Q: What are the target and the starting design, and how do they fit together?

Target, a PTS EIIA type-2 domain-containing protein from Ligilactobacillus acidipiscis: MCKKAALLQMYTKIGDGRMRELLQKKYIYLDVDLHTREEVFHFISKESFKLGLAENQVAVGRSLAEREEQSSTGVLDGIAIPHAISADIKVPAILFIRAKEGVTDWQTIDNSQVKQVITMLVPKDGEQEHLETLADLSGELVDEEQRKKLAACLSVDEVYDFLNQNDNSR

Starting antibody Fv: VH: EVQLVESGAEVKKPGSSVKVSCKASGYLFGMALMHWVRQAPGQGLEWMGGIKHFFEADYYAQKFQGRVTITADESTSTAYMELSSLRSEDTAVYYCARDGYKNTRIIAVWGQGTTVTVSS VL: QSALTQPASVSGSLGQSVTISCTGTSSDIGGFGYLSWYQQHPGKAPNLMIYETNRASGVSNRFSGSKSGNTASLTISGLQAEDEADYYCSSAASLSNIVFGGGTKLTVL

Backbone model:
Amino acid sequence: MCKKAALLQMYTKIGDGRMRELLQKKYIYLDVDLHTREEVFHFISKESFKLGLAENQVAVGRSLAEREEQSSTGVLDGIAIPHAISADIKVPAILFIRAKEGVTDWQTIDNSQVKQVITMLVPKDGEQEHLETLADLSGELVDEEQRKKLAACLSVDEVYDFLNQNDNSR
Amino acid sequence: EVQLVESGAEVKKPGSSVKVSCKASGYLFGMALMHWVRQAPGQGLEWMGGIKHFFEADYYAQKFQGRVTITADESTSTAYMELSSLRSEDTAVYYCARDGYKNTRIIAVWGQGTTVTVSS
Amino acid sequence: QSALTQPASVSGSLGQSVTISCTGTSSDIGGFGYLSWYQQHPGKAPNLMIYETNRASGVSNRFSGSKSGNTASLTISGLQAEDEADYYCSSAASLSNIVFGGGTKLTVL
């Protein structure tokens, strides 16, 4: 039982030293009518601003696009893990988006159609811990069994519990 | 099967640099943490740093900060460790090694090691 | 915070048991990372043997790990000639700081 790793996934220092969960139920969007990668990036940018996670919607969108130009953030089994690093991102967070019918133009290693989008929003004010913590959270998805479990989650509550690994449910 | 294959042995002069490569196969390169660990002759293991390239996360042991650069090339599934301003004390075997999938800091798979000899 | 301390050497006779200790601080042993043990034969890369109290895949049940306070222990029962090797403990003091013990040479008599 690795409670230490799950505990680290739950905690991130935010500004004034308070701890905050990286994922909240309001960051989870199921069955969204999105068809292209550009539509997904626009949705992420808009929602990150609306939720108060970022102060500049355009900067978030630009950062997502710049990362994607290096190489595709599509992984496999219909999963993509796009990430934005920007000075205009003030709150480190994960947004989960499930496209209703899938995204047609997001390259993956196995040529699967992206349907599950796990977005990482990273403040550039440069706490390496934020980036490392968010990167470690998604490390669970390297495991095929975990990807199958995520795909089987049908409600916001199920996705929330899965991504938080229910670290206090001993 | 996960495999890590490192570049061949190097003989270097003091003051120069060395760049060791580690070609990975059998797993999602870049999504798992790749460590670099060295071992001087007759000495113990010493962690140098690591990279989780897909997430643009890298870190270095304080002792090596400023002299070591760890990078990766996703297109070739290859990690690199470059150590500059070499001294005789840098003579060692250099290992690349992959962390467990759950980022538990368990070093599950090791490369065969690259011998770097620093001499006049 | 501090290095993990291991005895420089231990020895045991064929068929007997030996225990190798690894002592650190509470942040080293009771910290956020796993405490793990590696075996290294001469000229070879290290091999993962134990993480916390679990054996890595393919490792004989003659190897076991335990922790008490700030000390972890690797116990090898039924010693065999091939157990003669160097043994290292390791812990993560933080997500980005991995520490190895100094290593213990096991001699099988």

A: The structures and binding outcomes here are all computer predictions, not measurements. Numbering is sequential along each chain; H: and L: mark the antibody's heavy and light chains, and unprefixed residues are the target's.

In CDR-H2, H:Phe54 and H:Phe55 cover a largely hydrophobic patch around Ile81. CDR-H3 pairs positive charges with Asp136 and Glu140, while the light chain makes little contact.

Q: What happens in the trial of H:aspartate 58 to threonine with H:asparagine 103 to proline?

A: H:Asp58 has a backbone hydrogen bond with Gln128, and H:Asn103 rests against Asp136. The variant is predicted to bind more weakly and is dropped. No reliable pose emerges to explain why.

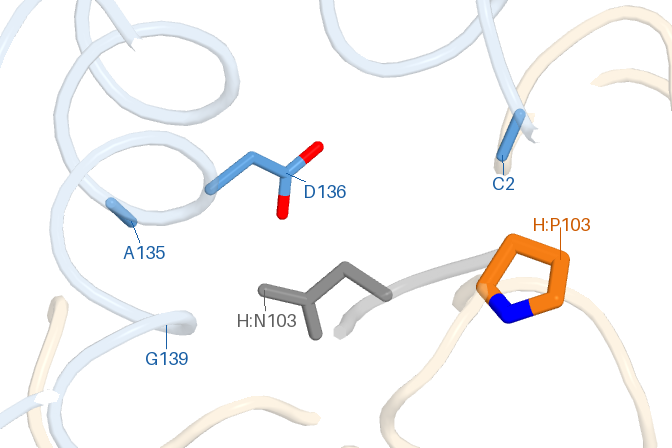
H:asparagine 103 to proline, overlaid on the earlier pose near Asp136, with the old side chain gray, the new orange and target residues blue. In every panel, a dashed line is a polar contact in that particular model; the text counts only contacts that most of the models share.

Q: And H:aspartate 58 to threonine with H:methionine 34 to tyrosine?

A: H:Met34 has no stable target contact, while H:Asp58 bonds with Gln128. Predicted binding is far tighter, making this the best design so far. H:Tyr34 also lacks stable contact and H:Thr58 only grazes Gln128, but the pose shifts: H:Phe55 gains His83 and Leu134, and H:Lys52 hydrogen-bonds to Ser138. Better seating may explain the gain, though neither mutation can be credited alone.

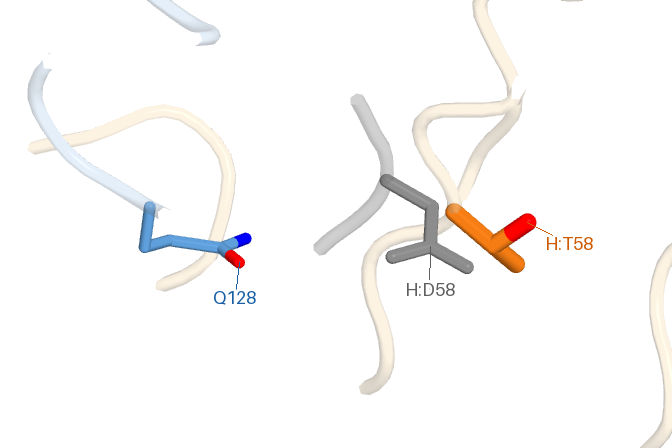
H:aspartate 58 to threonine, beside Gln128.

Q: What about H:methionine 31 to valine with H:tyrosine 59 to asparagine?

A: H:Met31 lies against Val75 and Ser138, and H:Tyr59 against Gln128 and Glu132. This pair is predicted to bind far more weakly. No dependable pose results, but shorter side chains could plausibly lose that packing.

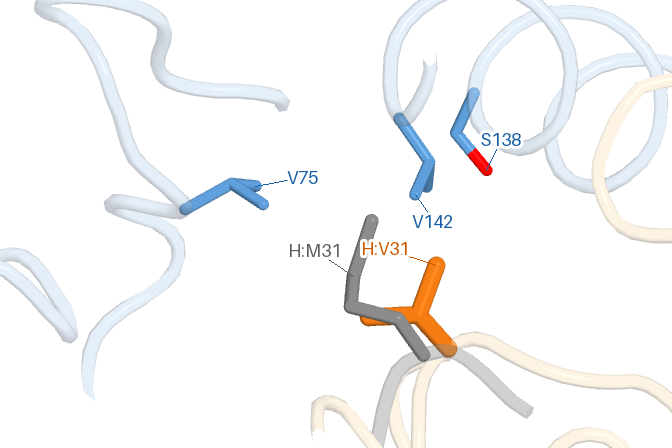
H:methionine 31 to valine, with Val75, Ser138 and Val142.

Q: How does H:tyrosine 59 to leucine fare with H:lysine 102 to methionine?

A: The tyrosine covers Gln128 and Glu132, and the lysine now forms a salt bridge with Asp143. Much weaker binding is predicted. H:Leu59 keeps only Glu132, H:Met102 meets Gly139, and the shifted pose separates H:Phe55 from Leu134. Lost packing and lost charge pairing may both contribute.

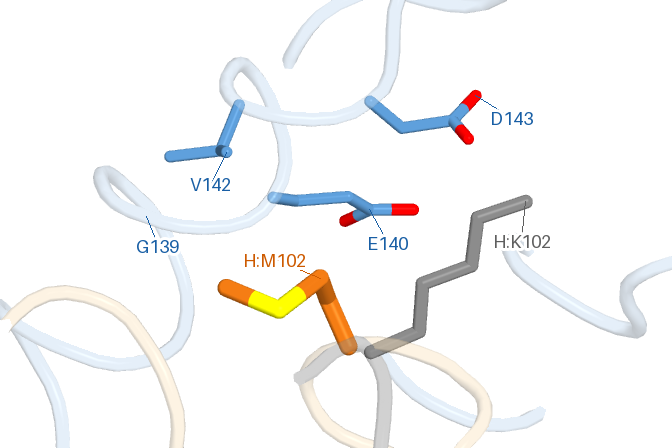
H:lysine 102 to methionine, with Gly139, Glu140 and Asp143.

Q: What does H:lysine 52 to leucine do?

A: H:Lys52 touches Ala135 and hydrogen-bonds to its backbone and to Ser138. The mutant is predicted to bind more tightly and becomes the best design so far. Leucine keeps the Ala135 packing. The pose moves, adding hydrogen bonds from H:Thr104 to Asp136 and L:Ser94 to Gln128, while H:Phe55 loses Ile81 and H:Arg105 loses Asp136. Leucine may help by sparing the cost of burying a charge.

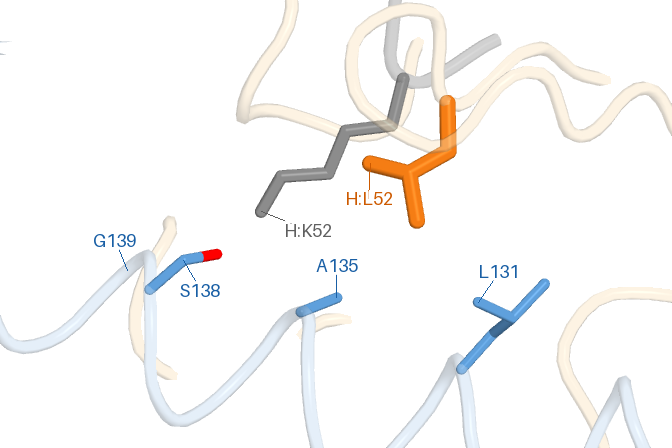
H:lysine 52 to leucine, with Ala135 and Ser138.

Q: And H:lysine 102 to threonine with L:serine 96 to glycine?

A: H:Lys102 touches Glu140 and pairs with Asp143; L:Ser96 hydrogen-bonds to Gln128. Predicted binding is essentially unchanged, so the pair is not kept. Threonine retains Glu140, glycine hardly reaches Gln128, and L:Leu95 gains Leu131. The salt bridge appears dispensable here.

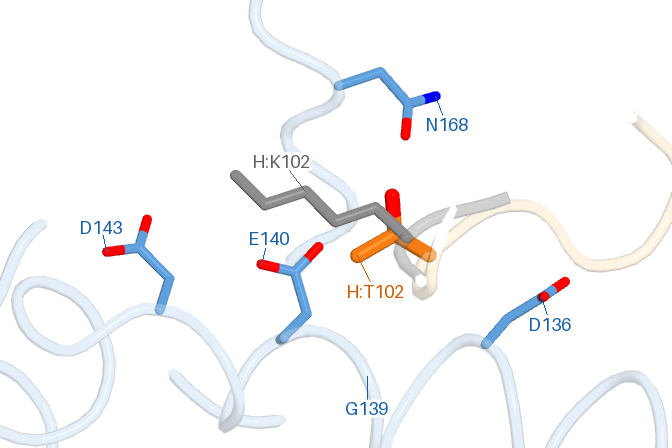
H:lysine 102 to threonine, with Asp136, Glu140 and Asp143.

Q: What if H:lysine 102 to threonine accompanies H:asparagine 103 to proline?

A: The lysine contacts Glu140 and Asp143, while H:Asn103 just brushes Asp136. This combination is predicted to bind more tightly, and both mutations carry forward. H:Thr102 hydrogen-bonds to Asp136 and lies against Gly139 and Glu140, although L:Ser94 and L:Ser96 lose their bonds to Gln128. Proline scarcely contacts Asp136 but may stiffen the loop in a shape that suits threonine. Each mutation has appeared before without a gain, so context seems to matter.

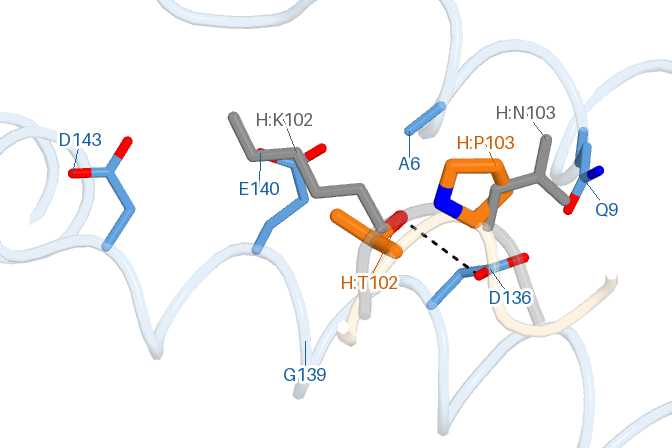
H:lysine 102 to threonine and H:asparagine 103 to proline, with Asp136, Gly139 and Glu140.

Q: What comes of H:glutamate 56 to leucine?

A: H:Glu56 leans on Arg67. The variant is predicted to bind about as tightly and is set aside. Leucine leans there too, suggesting that this contact needs no negative charge.

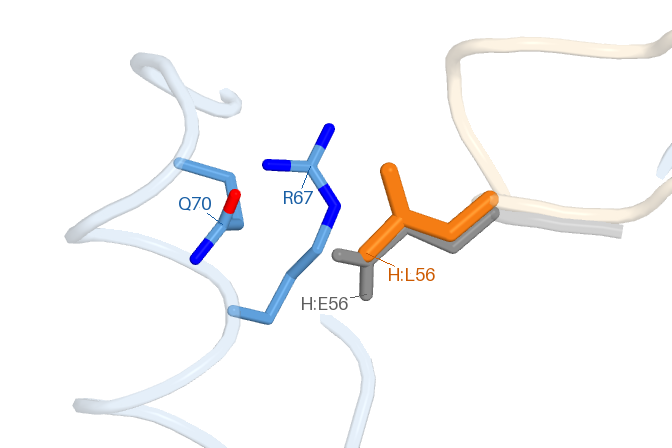
H:glutamate 56 to leucine, with Arg67 and Gln70.

Q: And H:phenylalanine 54 to glutamate?

A: H:Phe54 nestles among Thr73, Val75, Ile81 and His83, with backbone hydrogen bonds to Arg67 and His83. Binding is predicted to be far weaker, with no trustworthy pose. This greasy patch probably tolerates a carboxylate poorly in place of an aromatic ring.

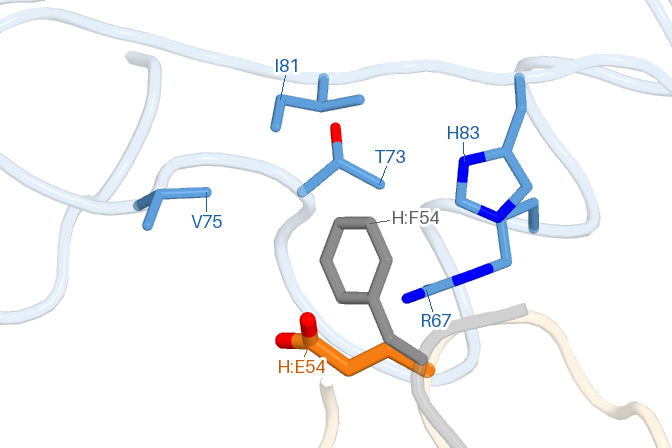
H:phenylalanine 54 to glutamate, overlaid on the earlier pose among Val75, Ile81 and His83.

Q: How about H:threonine 104 to valine with L:tyrosine 34 to arginine?

A: H:Thr104 touches Ala135 and hydrogen-bonds to Asp136 through both backbone and side chain; L:Tyr34 has no lasting contact. The pair is predicted to bind more weakly. Valine keeps the packing and backbone bond but lacks the hydroxyl, and H:Thr102 also loses its Asp136 bond. A new salt bridge from L:Arg34 to Asp136 apparently fails to compensate.

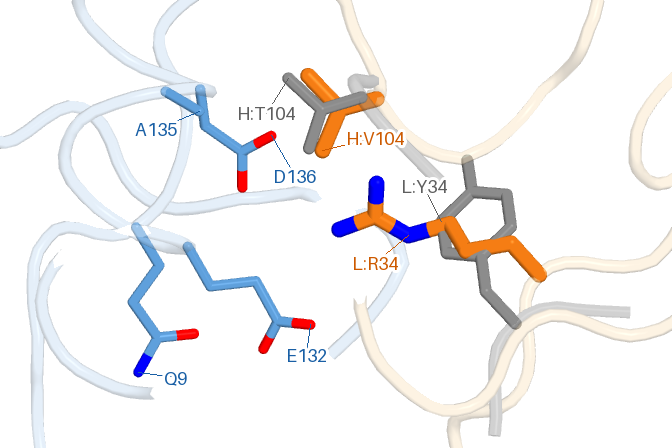
H:threonine 104 to valine and L:tyrosine 34 to arginine, with Ala135 and Asp136.

Q: What follows from H:aspartate 99 to asparagine with L:glycine 31 to aspartate?

A: Neither original residue consistently touches the target. The prediction is weaker binding. The replacements make no stable contact either, but H:Thr102 loses its Asp136 bond and Gly139 packing, suggesting an indirect effect on CDR-H3.

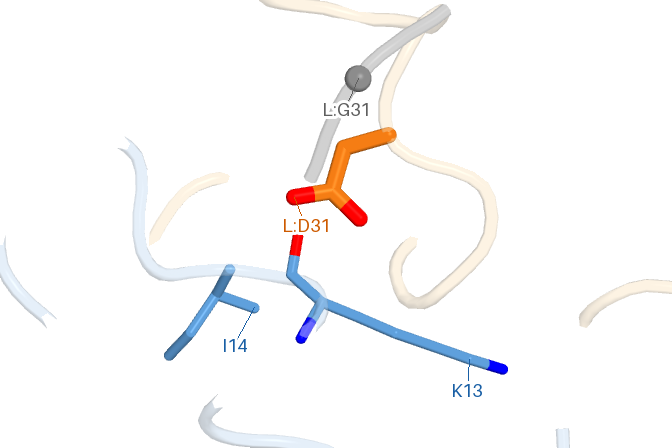
L:glycine 31 to aspartate, near Lys13 and Ile14, with the old binder overlaid on the new pose.

Q: And H:threonine 102 to asparagine with L:serine 94 to tyrosine?

A: H:Thr102 bonds to Asp136 and touches Gly139 and Glu140; L:Ser94 skims Glu132. This variant is predicted to bind more weakly. Asparagine bonds to Glu140 instead, and tyrosine settles against Glu132. Losing the Asp136 bond may outweigh the added packing.

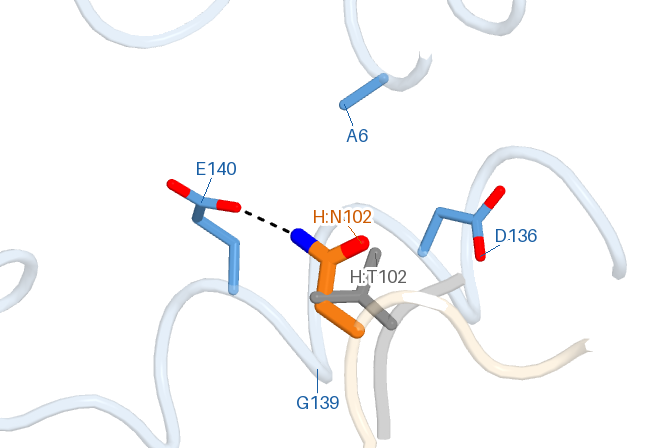
H:threonine 102 to asparagine, with Asp136, Gly139 and Glu140.

Q: What does H:arginine 105 to tyrosine give?

A: In the best design so far, H:Arg105 forms a salt bridge with Glu132. Far weaker binding is predicted, and the pose is uncertain. This acidic stretch of helix likely favors a positive partner.

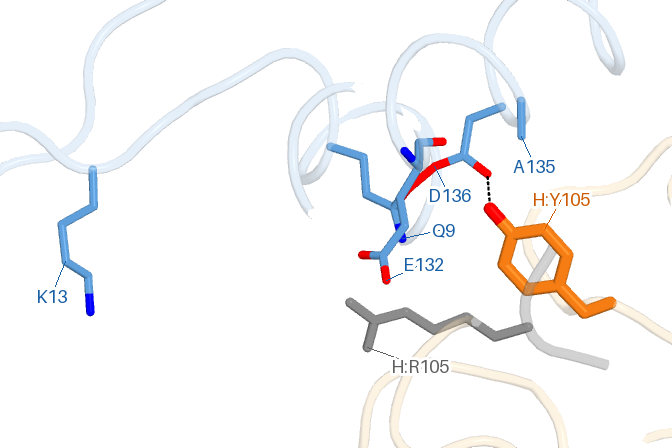
H:arginine 105 to tyrosine, with Glu132 and Asp136.

Q: And L:glycine 31 to aspartate with L:isoleucine 98 to threonine?

A: Both original residues lack stable target contacts. Predicted binding stays about level, so neither mutation is kept. The new residues also stay clear, while H:Phe54 loses Val75 and H:Thr104 loses Ala135. Since L:Asp31 is tolerated here, H:Asn99 becomes the likelier cause of the earlier decline.

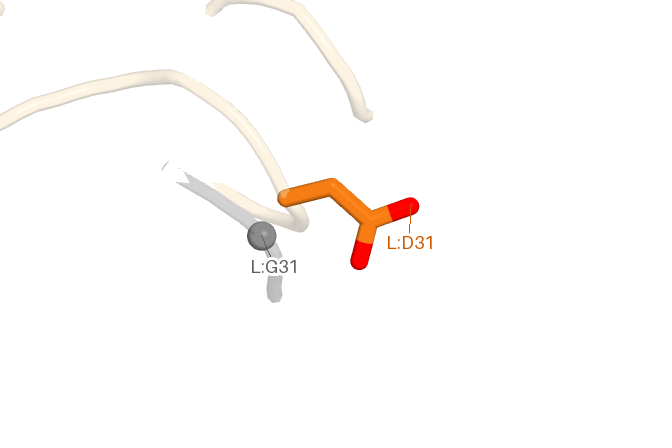
L:glycine 31 to aspartate, with no target residue close enough to draw.

Q: Which design is best overall?

A: It combines H:methionine 34 to tyrosine, H:lysine 52 to leucine, H:aspartate 58 to threonine, H:lysine 102 to threonine and H:asparagine 103 to proline. It is predicted to bind far more tightly than the start, with a confidently modelled interface.

Its sequence: VH: EVQLVESGAEVKKPGSSVKVSCKASGYLFGMALYHWVRQAPGQGLEWMGGILHFFEATYYAQKFQGRVTITADESTSTAYMELSSLRSEDTAVYYCARDGYTPTRIIAVWGQGTTVTVSS VL: QSALTQPASVSGSLGQSVTISCTGTSSDIGGFGYLSWYQQHPGKAPNLMIYETNRASGVSNRFSGSKSGNTASLTISGLQAEDEADYYCSSAASLSNIVFGGGTKLTVL

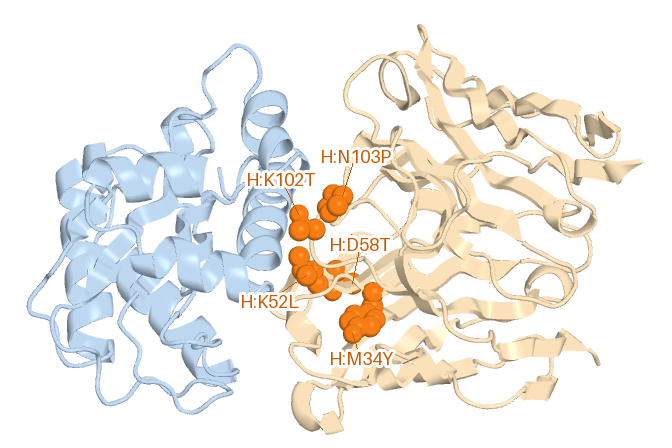
The final complex, with the target pale blue, the binder pale orange and the changed side chains as orange spheres.

Q: What does this target want from a binder?

A: The predictions favor aromatic rings on its hydrophobic patch: H:Phe54 against Val75, Ile81 and His83, and H:Phe55 against Met120, Leu131 and Leu134. Nearby, they prefer leucine to lysine at H:52. Along the acidic helix, they favor the positive H:Arg105 for Glu132 and small hydroxyl side chains, H:Thr102 and H:Thr104, for Asp136, although the threonine evidence comes from paired mutations.

They argue most clearly against putting a negative charge at H:54 or removing the positive one at H:105. More tentatively, they discourage shrinking H:Met31 or H:Tyr59, or altering H:Asp99, which may support its loop without touching the target.